Tuning an antibody against a bacterial nuclease

The starting design is an antibody Fv whose heavy and light variable domains both rest against the target, a bacterial nuclease.

Starting design: VH: QVQLVQSGAEVKKPGASVKVSCKASGYTFDFYFIHWVRQAPGQGLEYMGWIFAIYGGTNYAQKFQGRVTMTRDTSISTVYMEVRRLRSDDTAVYYCATFYGPNDVWGQGTLVTVSS VL: DIVMTQSPSSLSASVGDRVTITCRASQNVDDDLHWYQHEPGKAPKLLIYAADKLAGGVTSRFSGSGSGTDFTLTISTLQPEDFATYYCLQSYGRPYTFGGGTKVDIK

Target: MAMTPEGKVKKKIVEQLKALGCYYFFPATGGYGKSGVPDIVGCYNGKFFGIECKAGKNTPTALQEKNLREISEAYGIACVVNEDNMNDIKQILGG

Computed backbone of the complex, before any changes:
Amino acid sequence: MAMTPEGKVKKKIVEQLKALGCYYFFPATGGYGKSGVPDIVGCYNGKFFGIECKAGKNTPTALQEKNLREISEAYGIACVVNEDNMNDIKQILGG
Amino acid sequence: QVQLVQSGAEVKKPGASVKVSCKASGYTFDFYFIHWVRQAPGQGLEYMGWIFAIYGGTNYAQKFQGRVTMTRDTSISTVYMEVRRLRSDDTAVYYCATFYGPNDVWGQGTLVTVSS
Amino acid sequence: DIVMTQSPSSLSASVGDRVTITCRASQNVDDDLHWYQHEPGKAPKLLIYAADKLAGGVTSRFSGSGSGTDFTLTISTLQPEDFATYYCLQSYGRPYTFGGGTKVDIK
């Protein structure tokens, strides 16, 4: 089965996260945890990060945006990553 | 509907600075990059750099390092691009933009004219 | 900086013609190459992203191909609204860079 456009974005992100030595994982969302969490979360240089992966025209839902905002308000790094910025993970995570 | 609305045209003398605004409406752009591109008369499109709006991180093309500053005010969904020490060859239409798919949104452009 | 070289710099064509424009990168840019249409007095418009993906609302007369260093934009049947300047943009390296443009004029 061919990789989806969003799957390609995730692949580019993960390659960079591995190269940077980040701790990261893909949260499970089976109804027992917090809803609308970012597709990828982790830690880099002592900071929590959350990355919402999108492709093409797709944008975050209201719940996904709320989670990104909460991460930012807690002094974490929150970002929407798509084909525009998927090669810039180091800059995104380092600020 | 998502829109980027830029500030109006400006006329400046060499040595001055100019600050162009780009206001987003229709969605919150905080978690995205906003790009700046310019086009001088008779020339092609020239990439200037991007700003990560919510955190203020920037990446500038080498040509503009030290002369360009991009800032933001997320409370009004606005980014700014300032060019200092203007020269006549900075005369151009300046655009803010996103680049991809149906979310590829461009401002209307801001003409900056630098003349003595 | 990654240099993007477009060919030709200009061309003349008639309505109904098939038009092919090329873009060559000075180094590998994977498929992180995008095509824009630009008419004077208007903002640029995205046509193709990620080398071969059609942007939303863009007619299927436009298609893109290529990867690595060599890329092609094709207009299958030129229409009156297609007379414009076309640019490639790479987003693989930093800074992002545009090609020099290809002006498509009425023959």

Binder residues carry H: for the heavy chain or L: for the light, and unprefixed residues are the target's. Numbering is sequential along each chain. All structures and binding changes come from a computer model's assessment of each variant, not from measurement.

H:Phe31 lies against Leu68, Arg69 and the strand from Ala78 to Val80, while H:Phe33 and H:Phe52 meet Ile92. The light chain supplies polar contacts to Lys12, Asp84, Asn87 and Asp88.

Problem: Trial 1 changes H:threonine 28 to tryptophan and L:aspartate 32 to tyrosine. The threonine hydrogen-bonds to Glu65, while the aspartate salt-bridges Lys12 and hydrogen-bonds to Asn87. How do aromatic replacements fare?

Solution: Predicted affinity decreases sharply, and the binder cannot be placed reliably. Lost polar contacts or added bulk could be responsible, at either site.

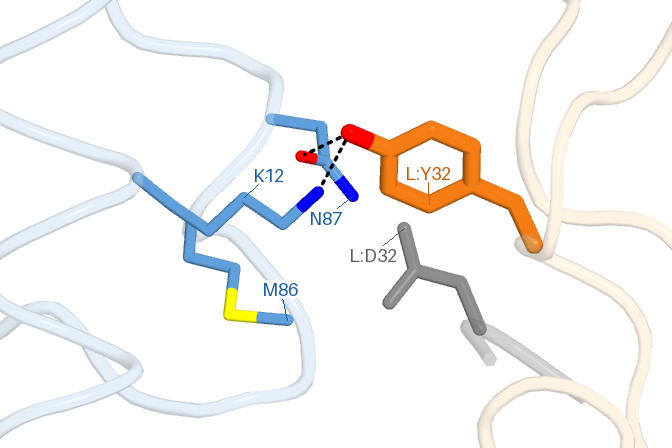
L:aspartate 32 (gray) to tyrosine (orange), with the target's Lys12, Met86 and Asn87 in blue. Each close-up shows one of several predicted models, with close polar atoms joined by dashes; the text counts only contacts that most of the models share.

Problem: H:Thr28 bonds to Glu65, and H:Asp30 forms a salt bridge with Arg69. What happens when trial 2 changes H:threonine 28 to valine and H:aspartate 30 to tyrosine?

Solution: The pair is expected to hurt greatly, and no dependable complex emerges. Valine lacks threonine's hydroxyl and tyrosine lacks aspartate's charge, but their effects cannot be separated.

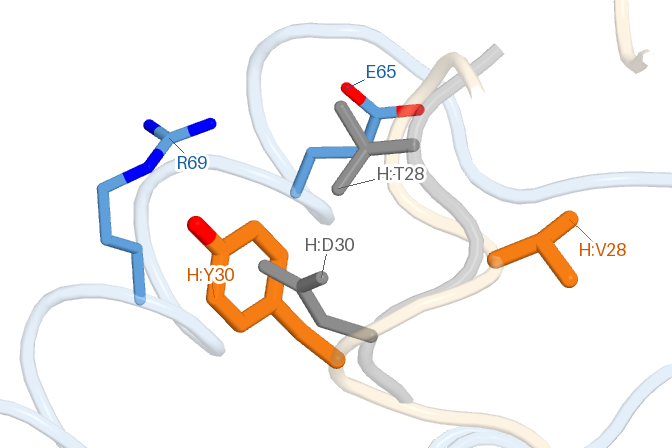
H:threonine 28 to valine and H:aspartate 30 to tyrosine, beside Glu65 and Arg69.

Problem: H:Tyr100 has no consistent target contact. What comes of changing H:tyrosine 100 to isoleucine in trial 3?

Solution: Predicted affinity holds about level, so the starting design stays. The isoleucine grazes Thr59 and H:Ile54 gains contact with Ser72, apparently adding little.

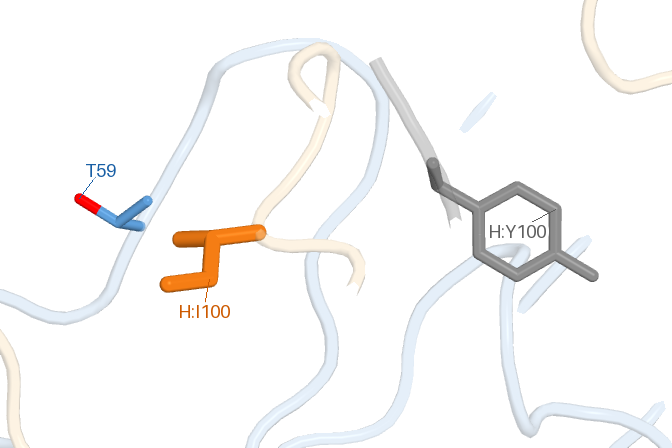
H:tyrosine 100 to isoleucine near Thr59, with the old binder overlaid on the new pose.

Problem: At the same uninvolved position, trial 4 changes H:tyrosine 100 to glycine. Does removing the side chain matter?

Solution: Little change is expected, and the mutation is dropped. Glycine only brushes Asp84, and the ring seems to contribute little at this stage.

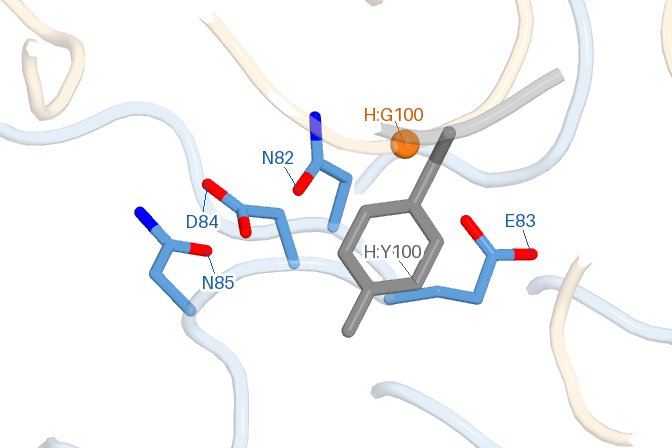
H:tyrosine 100 to glycine, by the loop from Asn82 to Asn85.

Problem: H:Pro102 rests against Lys57. What does trial 5, H:proline 102 to aspartate, do?

Solution: Predicted affinity increases, making this the best design so far. H:Asp102 contacts Gly56 and Lys57 and forms a backbone-to-backbone hydrogen bond with Gly56, although H:Tyr55 loses its contacts with Gly76, Ile77 and Ala78. Unlike proline, aspartate offers a backbone NH and a negative charge near the lysine, and either may contribute.

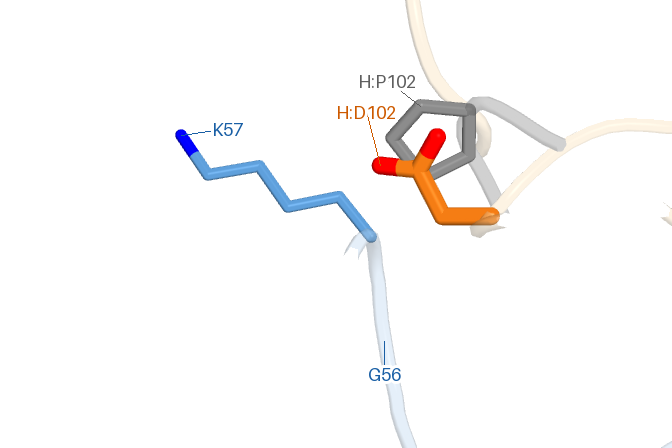
H:proline 102 to aspartate, with Gly56 and Lys57.

Problem: Trial 6 changes L:tyrosine 92 to histidine, where the tyrosine skims Lys12 and Asn87. What does a smaller ring do?

Solution: Predicted affinity scarcely moves, and tyrosine stays. Histidine makes the same faint contacts. A like-charge approach between L:Lys53 and Lys8 disappears without evident benefit.

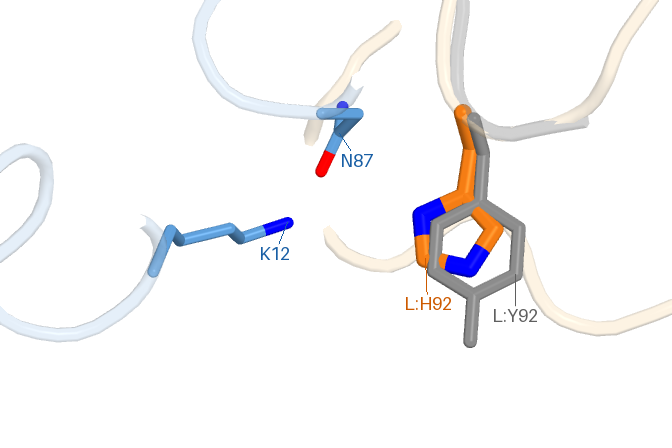
L:tyrosine 92 to histidine, near Lys12 and Asn87.

Problem: Trial 7 changes H:phenylalanine 99 to arginine and L:lysine 53 to arginine. The phenylalanine touches Asn82 and Asp84, and the lysine sits near the similarly charged Lys8. What follows?

Solution: Together they are expected to help, and both join the best design so far. H:Arg99 salt-bridges Glu83 and touches Asp84, L:Arg53 rests on Pro5, and L:Tyr49 gains contact with Gly56. A positive side chain plausibly suits the acidic loop, though neither mutation can take sole credit.

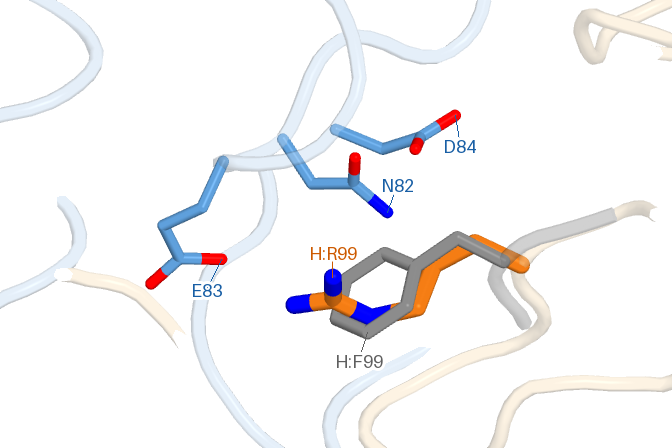
H:phenylalanine 99 to arginine, beside Asn82, Glu83 and Asp84.

Problem: H:Asp102 lies against Gly56 and Lys57, with a backbone bond to the glycine. How does H:aspartate 102 to serine fare in trial 8?

Solution: Predicted affinity decreases, so aspartate stays. Serine keeps those contacts, while L:Arg94 loses a hydrogen bond to the Asn87 backbone. The local contacts do not explain the drop, but negative charge near Lys57 may matter.

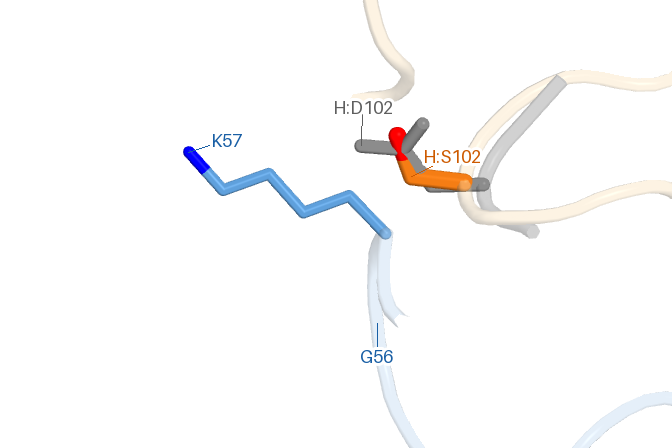
H:aspartate 102 to serine, with Gly56 and Lys57.

Problem: Trial 9 changes H:phenylalanine 31 to glycine and L:serine 91 to arginine. The phenylalanine nestles among Leu68, Arg69, Ala78 and Val80, pairing backbones with Val80, while the serine's backbone bonds to Asn87. What is the net effect?

Solution: The combination is expected to hurt and is dropped. Both backbone bonds survive, and L:Arg91 adds a salt bridge, a hydrogen bond and packing at Asp84. Losing the ring's packing may outweigh those gains, although the arginine could carry its own cost.

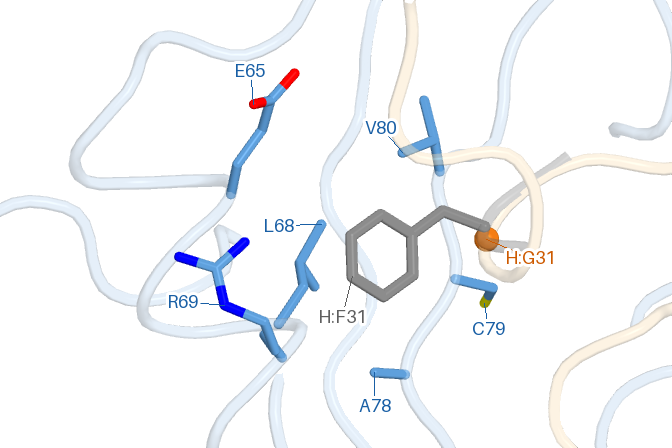
H:phenylalanine 31 to glycine, among Leu68, Arg69, Ala78 and Val80.

Problem: H:Phe52 covers Cys79 and Ile92, and L:Arg53 touches Pro5. What if trial 10 changes H:phenylalanine 52 to proline and L:arginine 53 to lysine?

Solution: Predicted affinity decreases steeply. Lysine still reaches Pro5, but proline makes no lasting contact. H:Ile54 also leaves Ser72, and L:Arg94 loses its bonds to Asn87 and Asp88. Proline is the likelier cause, perhaps by uncovering the hydrophobic patch and reshaping its loop, but it is not tested alone.

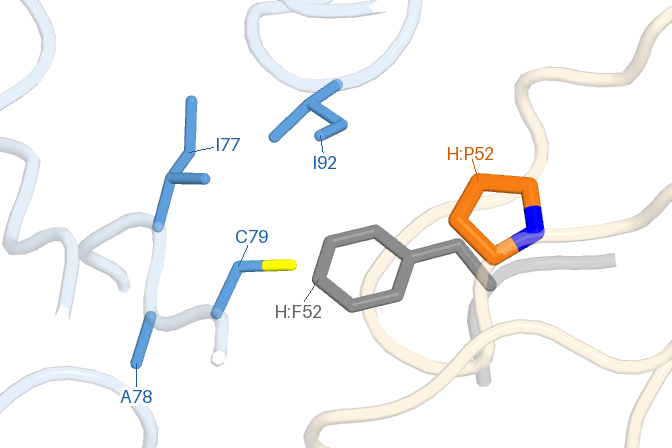
H:phenylalanine 52 to proline, near Ile77, Ala78, Cys79 and Ile92.

Problem: H:Tyr55 now touches Ile92 and hydrogen-bonds to the backbones of Gln91, Ile92 and Gly94. What results from trial 11, H:tyrosine 55 to phenylalanine?

Solution: Predicted affinity is about unchanged, and tyrosine remains. Phenylalanine settles against Ile77, so nonpolar packing may offset the lost hydroxyl.

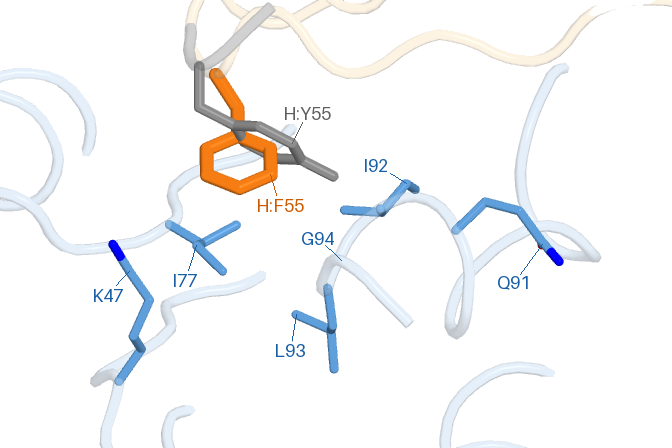
H:tyrosine 55 to phenylalanine, with Ile77, Gln91, Ile92 and Gly94.

Problem: Trial 12 changes L:arginine 94 to threonine. The arginine salt-bridges Asp88 and hydrogen-bonds to Gln91 and the Asn87 backbone. How does threonine compare?

Solution: It is expected to make little difference and is not kept. Threonine only grazes Asp88 and Gln91. Perhaps the arginine's polar contacts barely repay the cost of displacing water.

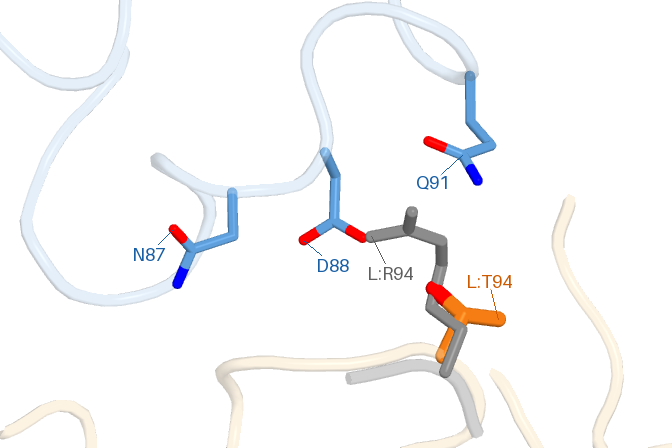
L:arginine 94 to threonine, beside Asn87, Asp88 and Gln91.

Problem: Trial 13 combines H:tyrosine 55 to phenylalanine with H:arginine 99 to glutamate. The tyrosine bonds to the backbone around Ile92, and the arginine engages Glu83 and Asp84. What happens?

Solution: There is a large decrease in predicted affinity, with no trustworthy placement of the binder. Since the phenylalanine alone is neutral, glutamate is the likely cause, presumably repelled by the target's acidic loop.

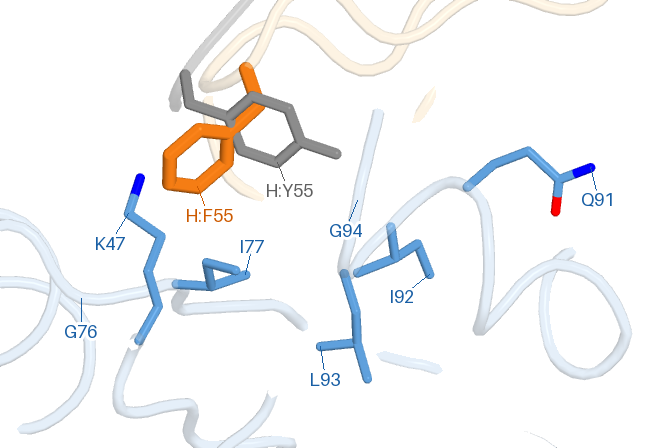
H:tyrosine 55 to phenylalanine, near Gly76, Ile77, Ile92 and Gly94.

Problem: H:Thr28 hydrogen-bonds to Glu65. What does trial 14, H:threonine 28 to asparagine, bring?

Solution: Predicted affinity stays much the same, and threonine is retained. Asparagine also bonds to Glu65, suggesting that either small polar residue can serve.

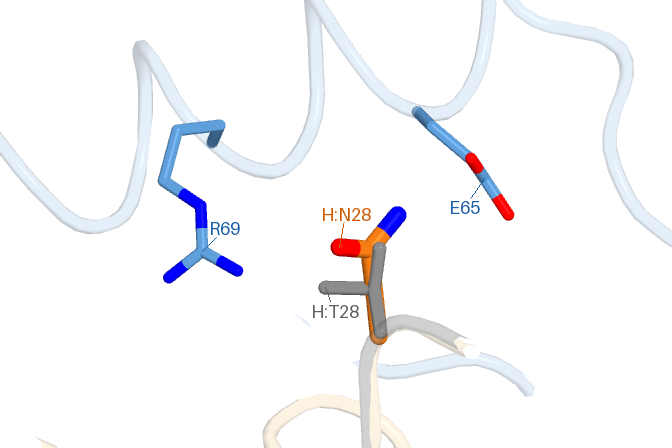
H:threonine 28 to asparagine, with Glu65 and Arg69.

Problem: Trial 15 changes H:arginine 99 to serine, where the arginine pairs with Glu83 and touches Asp84. How does a small neutral residue do?

Solution: It is expected to hurt severely. Serine hydrogen-bonds to Asn82 and still touches Asp84, but the salt bridge is gone. Elsewhere, H:Ile54 leaves Ser72 and H:Tyr55 regains bonds to the Gly76 and Ala78 backbones. Both charge and bulk probably count here, since serine offers neither.

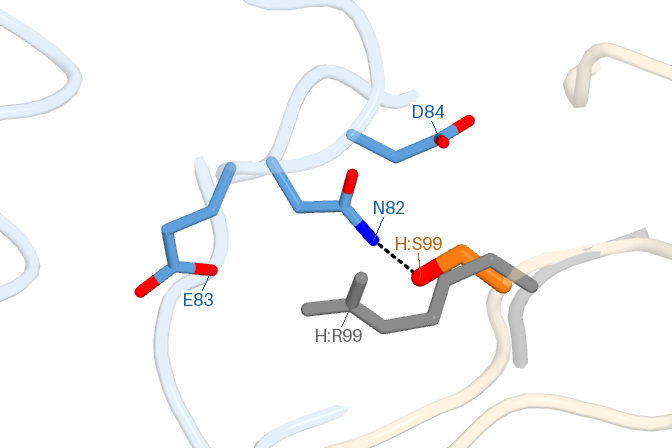
H:arginine 99 to serine, beside Asn82, Glu83 and Asp84.

Problem: In the best design so far, H:Asp30 no longer holds a steady contact. What happens in trial 16, H:aspartate 30 to isoleucine?

Solution: Predicted affinity increases, and the mutation is kept. Isoleucine only brushes Ser72 and Ala78, while H:Ile54 gains contact with Ile77. The benefit may be indirect, with a nonpolar neighbor helping that loop settle.

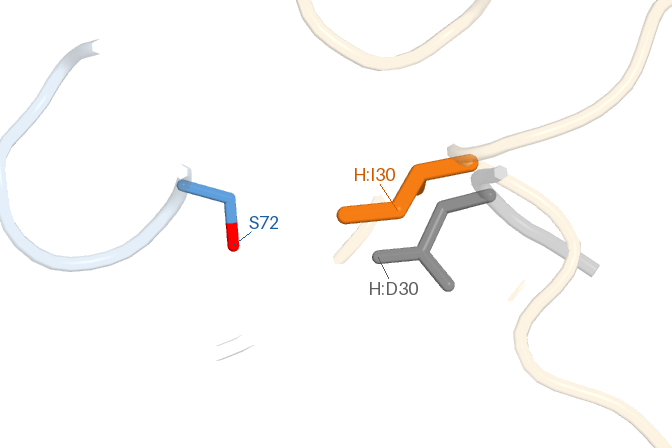
H:aspartate 30 to isoleucine, near Ser72.

The overall best design carries H:Ile30, H:Arg99, H:Asp102 and L:Arg53. Its predicted affinity is far above the starting design's, and its interface is modelled with confidence.

Final design: VH: QVQLVQSGAEVKKPGASVKVSCKASGYTFIFYFIHWVRQAPGQGLEYMGWIFAIYGGTNYAQKFQGRVTMTRDTSISTVYMEVRRLRSDDTAVYYCATRYGDNDVWGQGTLVTVSS VL: DIVMTQSPSSLSASVGDRVTITCRASQNVDDDLHWYQHEPGKAPKLLIYAADRLAGGVTSRFSGSGSGTDFTLTISTLQPEDFATYYCLQSYGRPYTFGGGTKVDIK

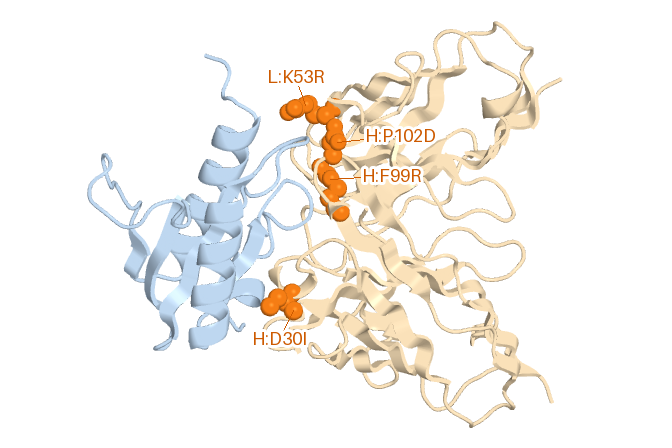
The whole final complex, with the target pale blue, the binder pale orange and the mutated side chains as orange spheres.

The predictions favor a binder that covers this target's hydrophobic patch and matches the charges around it. Aromatic rings at H:Phe31, H:Phe33 and H:Phe52 cover Leu68, the strand around Cys79, and Ile92, with isoleucine preferred to aspartate at nearby H:30. H:99 favors a long, positive side chain by Glu83 and Asp84, although the final model retains only its packing on Asp84. H:102 favors aspartate beside Gly56 and Lys57. A small hydrogen-bonding residue at H:28 and an acid at L:32 facing Lys12 look worth keeping, though the evidence for their importance comes from paired mutations.

The predictions disfavor serine or glutamate at H:99 and, less certainly, removing the rings at H:31 and H:52. H:55, H:100, L:92 and L:94 tolerate the replacements tried, even where several modelled bonds disappear.